User: What surface does this nanobody cover on its target, a DUF5615 domain-containing protein from Mammaliicoccus?

Target: MNKQKVGIDGCNITSEIYVEILQHTSNIDIVACTDESLSKAISMKNKYDIPQVMTRSKMYKDKKIDYIIKL

Starting nanobody: EVQLVESGGGLVQAGGSLRLFCAASGFTDGIHFNAWLRQAPGKRREWVATIRGPGRTFYADSVKDRFTISRDNAKNTVSLQMNSLKPEDTAIYFCARLDRYENGRIIHPSAYWGQGTQVTVSS

This is the structural model for those sequences.
């Protein structure tokens, strides 16, 4: 379908607010998150059922990610 | 320059009601979302409600059908009507605003929130 794939760069309270809003948008699929703190990235992944944590380098190089939200 | 100020908090008995207000100043008009979050002592801040526009409101399951978020563009305020309050609703309540702008593939959202207002629900 026409779902846009989104990566989250930065896992903090600001990104949690944004993720809550995005999850109510029918054409967006959050596929990965990253943070310099691995524990913050894992916490966000588990809270919002995001499929994976990526390194920042991998996220920005991944051609399957349509947009990156940088926080 | 930009500022969000919450008000309307206080002490209320269980089953009671309160209405919170969030006054915004210094913001440029544009596409934005408004939200309320709350943080109870010793707990993580949690999302409560979001308003994107008329008829576009969203609520956490724990407050659905009891809380109503609304926006008054003429007064540049966002409100949270809280009915049937429970002790578990005790928290500092923060209003938030998310402005969106994008630069190609990379989206740089701006988020703002205030200092919060205390709501205490006694049993």
């Amino acid at each position: 379908m026409n779902k846009q794939k989104v990566g989250i760069d930065g896992c903090n309270i600001t990104s949690e607010i944004y993720v809550e809003i995005l999850q109510h948008t029918s054409n967006i699929d959050i596929v990965a998150c990253t943070d310099e703190s691995l524990s913050k990235a894992i916490s966000m992944k588990n809270k919002y059922d995001i499929p994976q944590v990526m390194t920042r380098s991998k996220m920005y190089k991944d051609k399957k990610i349509d947009y990156i939200i940088k926080l | 320059e930009v500022q969000l100020v919450e008000s309307g908090g206080g002490l209320v008995q269980a089953g009671g009601s309160l209405r919170l207000f969030c006054a915004a100043s210094g913001f440029t008009d544009g596409i934005h979302f408004n939200a309320w979050l709350r943080q109870a002592p010793g707990k993580r801040r949690e999302w409560v409600a979001t308003i994107r526009g008329p008829g576009r409101t969203f609520y956490a399951d724990s407050v659905k059908d009891r809380f109503t978020i609304s926006r008054d563009n003429a007064k540049n305020t966002v409100s949270l009507q809280m009915n049937s309050l429970k002790p578990e609703d005790t928290a500092i309540y923060f209003c938030a605003r998310l402005d969106r702008y994008e630069n190609g593939r990379i989206i740089h959202p701006s988020a703002y929130w205030g200092q919060g207002t205390q709501v205490t629900v006694s049993s």

Model: It covers a largely hydrophobic helix face and the strand at the end of the target sequence. The binder's CDR3 pairs with that strand at target Ile68 and Lys70, while CDR3 and framework side chains meet the helix around target Ile17, Tyr18 and Ile21. All structures and binding effects here are computed, not measured. Numbering runs sequentially along each chain, without an antibody scheme.

User: Call the best design so far the parent sequence. What does the binder mutation His108Tyr do to it?

Model: The variant scores about level, so His108 stays. Either ring at this CDR3 position rests against target Lys70, and small contact changes elsewhere bring no net gain.

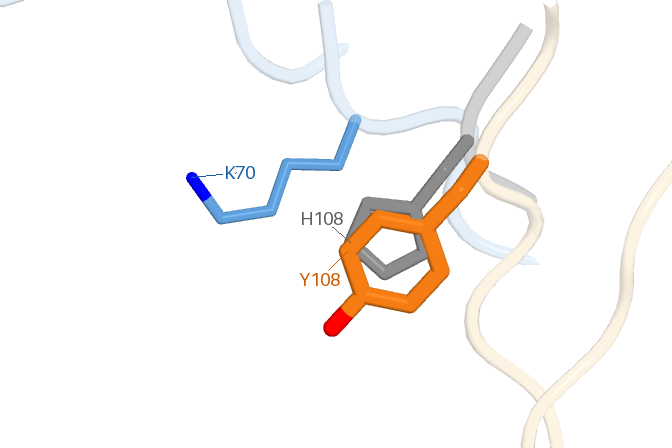
His108Tyr beside target Lys70, with the old side chain gray, the new one orange and target residues blue. The close-ups each come from a single predicted structure, whose polar contacts are dashed; the description keeps to bonds found in a majority of the models.

User: What about Arg105Gly in CDR3?

Model: Predicted binding is essentially unchanged, and the parent sequence stands. The arginine's hydrogen bonds to the backbone of target Tyr60, Asp62 and Ile65 disappear, while the main-chain bond to target Ile68 survives. In this background the side chain appears dispensable.

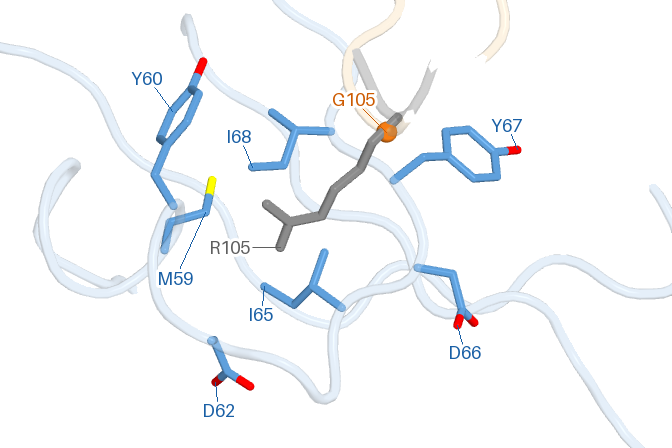
Arg105Gly with target Tyr60, Asp62, Ile65 and Ile68.

User: And Leu98Val, earlier in that loop?

Model: It is computed to be neutral and is not kept. Leucine touches target Tyr18 and Ile21, whereas the shorter valine reaches only Tyr18. A smaller hydrophobic side chain seems adequate here.

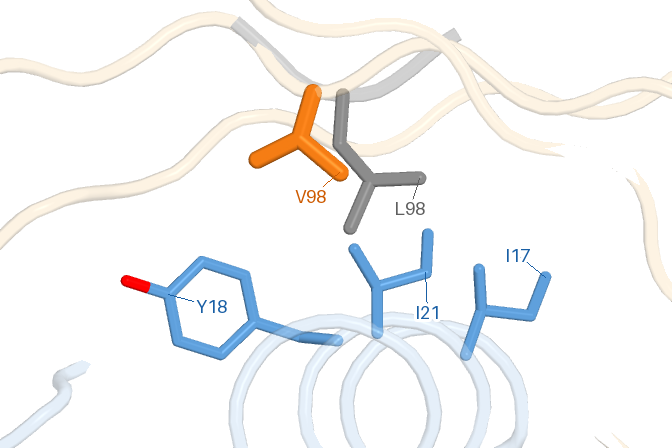
Leu98Val with target Ile17, Tyr18 and Ile21.

User: How does Gly104Gln fare?

Model: The prediction hardly moves, so glycine remains. Both residues merely graze target Tyr67, which suggests that this CDR3 position gives a side chain little to engage.

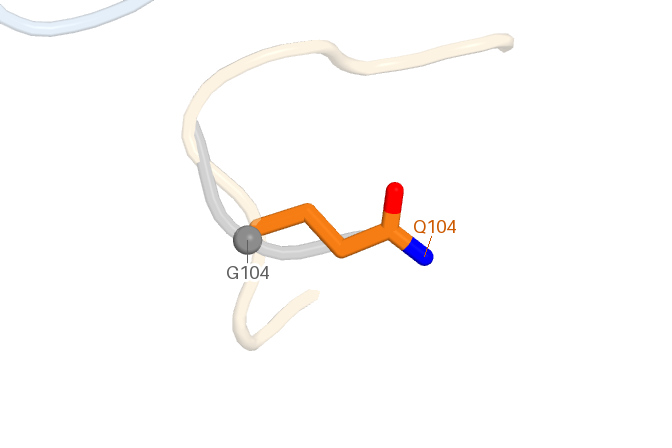
Gly104Gln, with no target residue near enough to be drawn.

User: What happens with Pro109Leu?

Model: This variant comes out ahead in the prediction and becomes the parent sequence. Proline at this CDR3 position lies against target Tyr18, Ile69 and Leu71. Leucine keeps the Ile69 and Leu71 contacts and adds a main-chain hydrogen bond with target Lys70, while binder Arg105 gains contact with target Tyr67. Unlike proline, leucine has a backbone NH to donate, so it plausibly extends the strand pairing while still covering hydrophobic surface.

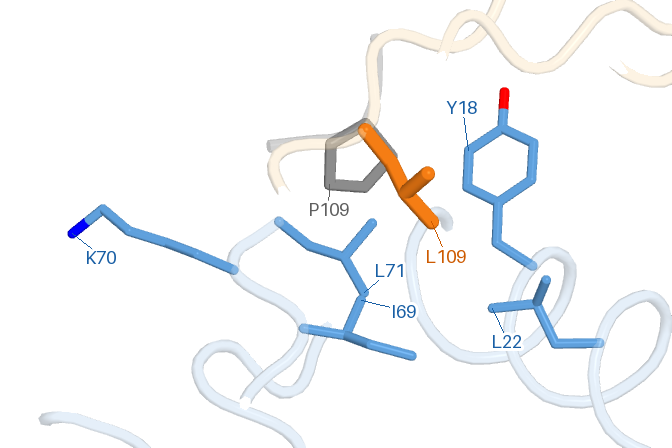
Pro109Leu with target Tyr18, Ile69, Lys70 and Leu71.

User: With Leu109 in place, what does Arg105Gly do?

Model: Now it is predicted to weaken binding, and Arg105 is retained. In the parent sequence, arginine hydrogen-bonds to the backbone of target Tyr60 and Ile65, lies along Asp66 and Tyr67, and pairs with Ile68. The glycine variant cannot be placed reliably, so its contacts cannot explain the difference from before. A mutation tolerated in one background need not be tolerated in another.

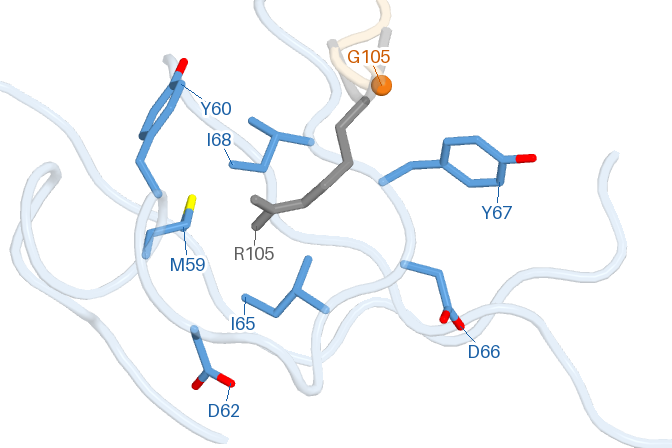
Arg105Gly with target Tyr60, Ile65, Asp66, Tyr67 and Ile68.

User: What is the effect of Ala111Asp?

Model: It is computed to be favorable and is carried forward. Alanine, late in CDR3, has no consistent target contact, but aspartate touches target Thr14 and hydrogen-bonds to it. A carboxylate is a good partner for a threonine hydroxyl, which may anchor this end of the helix. Nearby, binder Ala35 meets target Ile17, binder Leu37 meets target Ile13, and binder Leu98 trades target Tyr18 for Thr14.

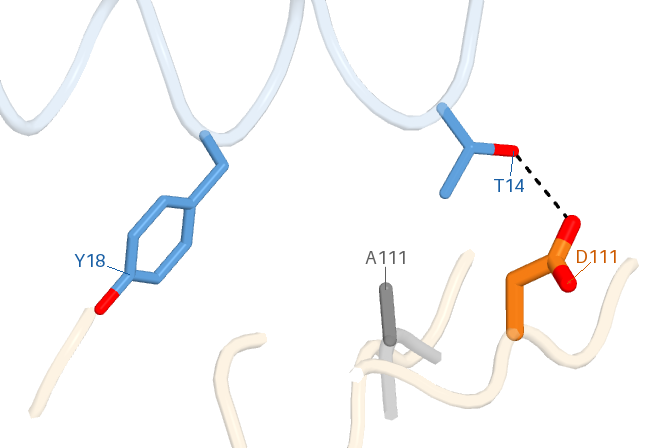
Ala111Asp with target Thr14 and Tyr18.

User: How about Phe33Val/Arg100Glu?

Model: The pair scores above the parent sequence, and both mutations are adopted. In CDR1, phenylalanine contacts target Tyr18 and Ile21, while valine keeps only Ile21. In CDR3, glutamate touches and hydrogen-bonds to target Tyr18, as arginine does. Binder Arg52 also gains a hydrogen bond to that tyrosine. Removing a bulky ring or a nearby positive charge might let Arg52 approach, but neither mutation is tested alone, so neither can take the credit.

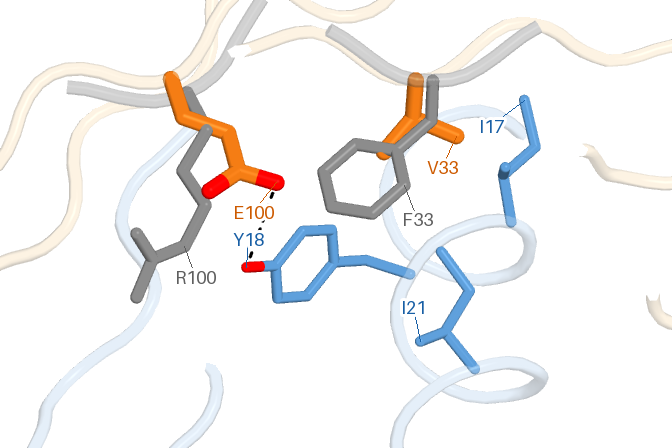
Phe33Val/Arg100Glu with target Ile17, Tyr18 and Ile21.

User: What does Arg52Phe do in CDR2?

Model: It is expected to hurt badly, so arginine stays. A phenyl ring cannot reproduce the arginine's hydrogen bond to target Tyr18. That loss is a plausible cause, although the variant has no dependable modelled pose to confirm it.

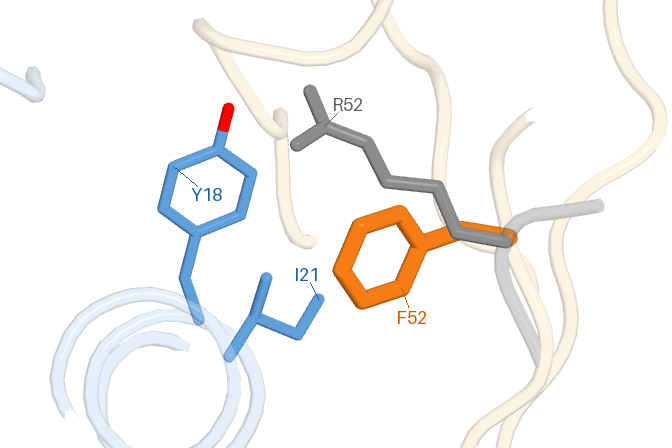
Arg52Phe laid onto the parent sequence's pose, with target Tyr18 and Ile21.

User: And Leu98Gln?

Model: This one scores far below the parent sequence and is dropped. Leucine now sits against target Thr14 and Ile17, while the variant's placement is uncertain. Given that valine is tolerated in the starting design, the likely problem is putting a polar amide where a hydrophobic side chain fits.

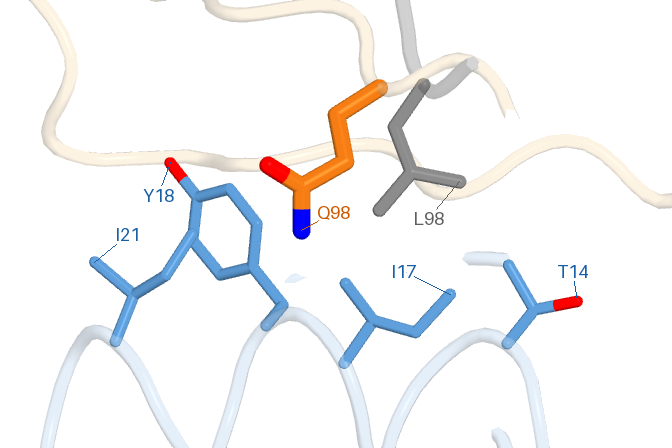
Leu98Gln superimposed on the parent sequence's pose, with target Thr14, Ile17, Tyr18 and Ile21.

User: What comes of Ile106Val in CDR3?

Model: It makes no appreciable difference to the prediction, and isoleucine remains. Isoleucine spans target Tyr60 and Lys70. Valine, one carbon smaller, touches only Lys70, and binder Arg105 loses contact with target Tyr67. Neither lost contact seems essential.

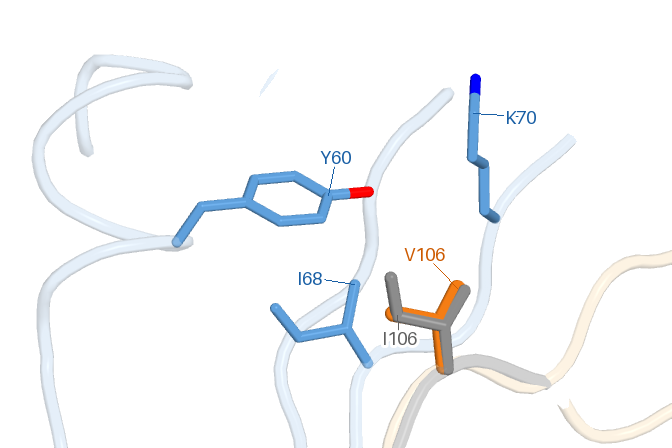
Ile106Val with target Tyr60, Ile68 and Lys70.

User: How does Asp111Tyr compare?

Model: It comes out far behind in the prediction, leaving Asp111 in place. Tyrosine contacts target Thr14 and Ile17 but lacks the hydrogen bond to Thr14. The surrounding fit changes too: binder Ala35 moves from target Ile17 to Ile21, and binder Val33 and Leu37 lose their respective contacts with target Ile21 and Ile13. New contacts at target His24 and Thr25 evidently do not compensate.

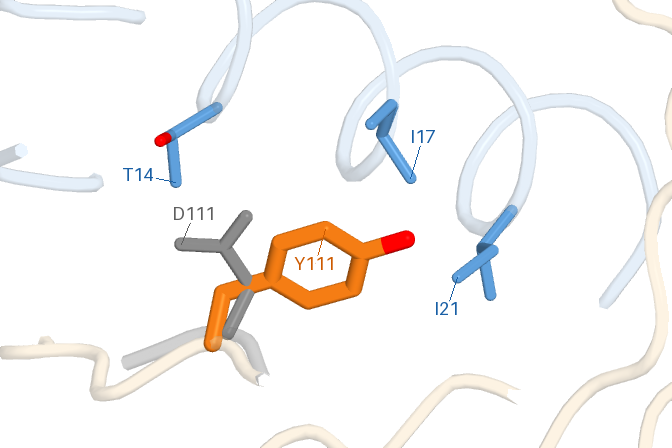
Asp111Tyr with target Thr14, Ile17 and Ile21, the earlier binder laid onto the new pose.

User: And Asp111Leu at the same position?

Model: Leucine is computed to be strongly unfavorable and is also set aside. It too touches target Thr14 and Ile17 without the hydrogen bond. The binder shifts, with the same losses at its Val33, Ala35 and Leu37, although its Arg45 gains salt bridges to target Glu16 and Glu20. Together, these variants suggest that a short polar side chain holds the helix in register, whereas bulkier ones disturb it.

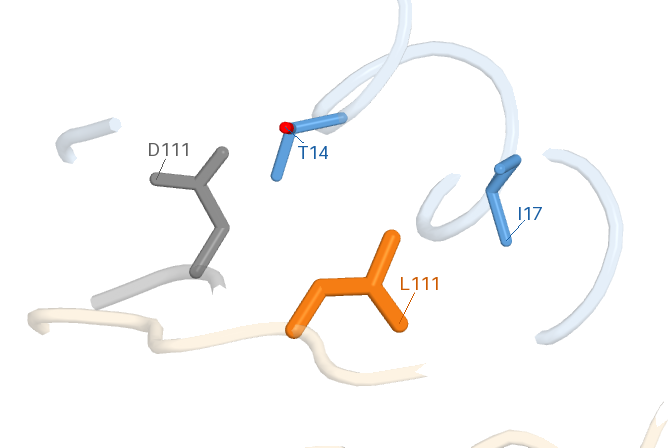
Asp111Leu with target Thr14 and Ile17.

User: What about Leu98Phe/Arg105Ala?

Model: The combination is predicted to weaken binding greatly, so neither mutation is kept. Phenylalanine retains leucine's contacts with target Thr14 and Ile17 and adds Tyr18, but binder Ala35 loses target Ile17 and binder Trp113 loses target Ile13. Alanine preserves the main-chain bond to target Ile68 while giving up arginine's bonds to Tyr60, Asp62 and Ile65 and its contacts with Asp66 and Tyr67. Crowding at the helix, the missing arginine, or both could be responsible.

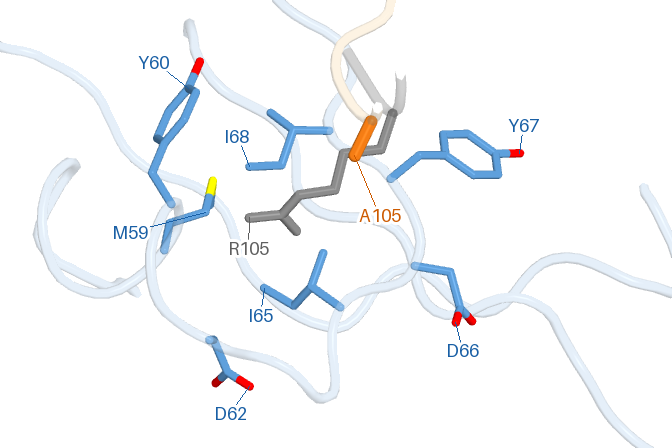
The Arg105Ala mutation of this pair, with target Tyr60, Asp62 and Ile65 through Ile68.

User: What does Ile107Pro do?

Model: It scores far below the parent sequence, which stays as it is. Ile107 sits in the middle of the CDR3 pairing, making main-chain hydrogen bonds with target Ile68 and Lys70 and leaning on Ile69. No trustworthy pose emerges for the variant, but proline's missing NH and constrained backbone would be expected to disrupt that pairing.

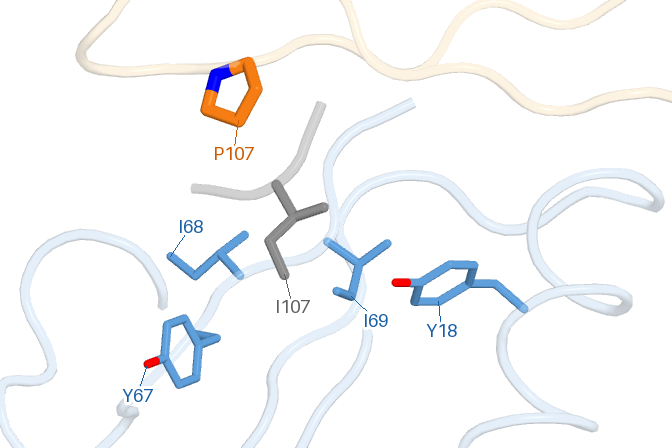
Ile107Pro laid onto the parent sequence's pose, with target Tyr18, Tyr67, Ile68 and Ile69.

User: How does Arg105Tyr/Ile107Phe turn out?

Model: These mutations are expected to hurt severely and are not adopted. They replace the arginine that reaches the backbone of target Tyr60, Asp62 and Ile65, along with the isoleucine beside target Ile69. The aromatic rings may fit poorly along the strand, but the variant's binding geometry is unresolved, and the two effects cannot be separated.

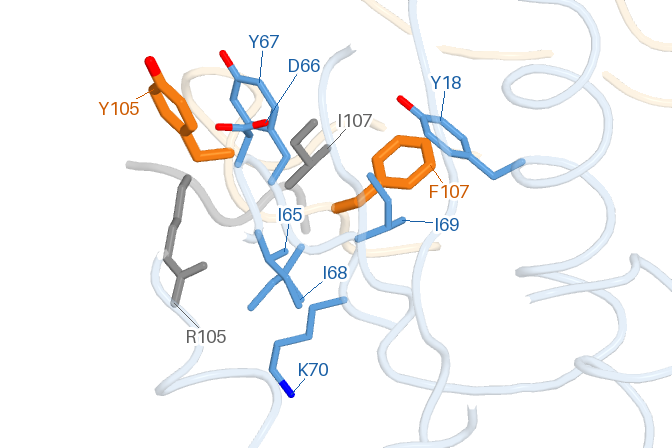
Arg105Tyr/Ile107Phe superimposed on the parent sequence's pose, with target Tyr18 and Ile65 through Lys70.

User: And Leu109Gly?

Model: The variant falls far behind in the prediction, so leucine stays. Glycine keeps the main-chain bond with target Lys70 but loses the contacts leucine makes here with target Tyr18, Ile69 and Leu71. Binder Arg52 also loses its bond to target Tyr18, and binder Trp113 its contact with target Ile17. Backbone pairing alone therefore seems insufficient without a hydrophobic side chain between helix and strand, and glycine's flexibility may add to the cost.

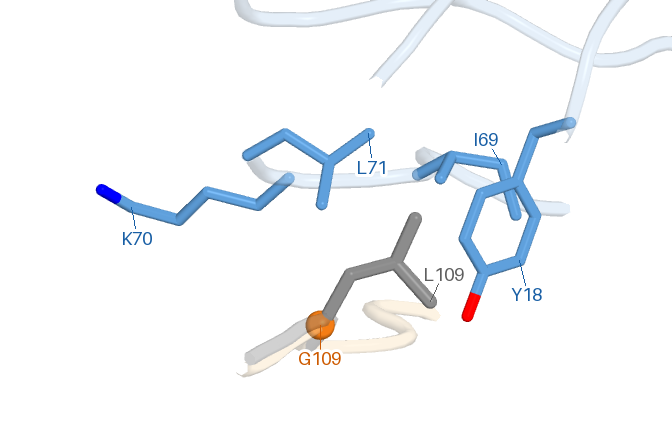
Leu109Gly with target Tyr18, Ile69, Lys70 and Leu71.

User: Which design is best overall?

Model: The one carrying Phe33Val/Arg100Glu/Pro109Leu/Ala111Asp. It scores far above the starting nanobody, though its interface is predicted with only moderate confidence.

Final sequence: EVQLVESGGGLVQAGGSLRLFCAASGFTDGIHVNAWLRQAPGKRREWVATIRGPGRTFYADSVKDRFTISRDNAKNTVSLQMNSLKPEDTAIYFCARLDEYENGRIIHLSDYWGQGTQVTVSS

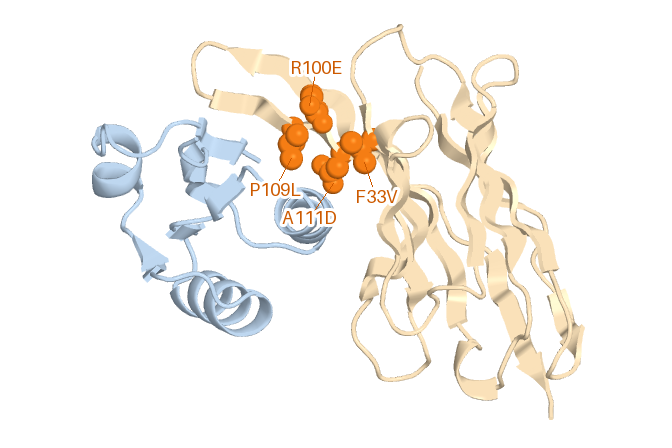
The whole final complex, with the target pale blue, the binder pale orange and side chains that differ from the start as orange spheres.

User: So what does this target want from a binder?

Model: The predictions favor a CDR3 that pairs with target Ile68 and Lys70 through the backbone of binder positions 105, 107 and 109. Isoleucine at 107 and leucine at 109 add hydrophobic cover over target Ile69, with the leucine also reaching target Tyr18 and Leu71. Arginine at 105, which bonds to the target backbone before the strand, is preferred over glycine once Leu109 is present.

Along the helix, they favor an aliphatic residue at binder position 98, aspartate at 111 to bond with target Thr14, and arginine at 52 to bond with target Tyr18. Binder Val33 and Glu100 are supported only as a pair. Binder positions 104, 106 and 108 each tolerate the one substitution tried.

The changes they disfavor are proline at 107, glycine at 109, glutamine at 98, phenylalanine at 52 and bulky hydrophobic residues at 111, along with the combinations Leu98Phe/Arg105Ala and Arg105Tyr/Ile107Phe.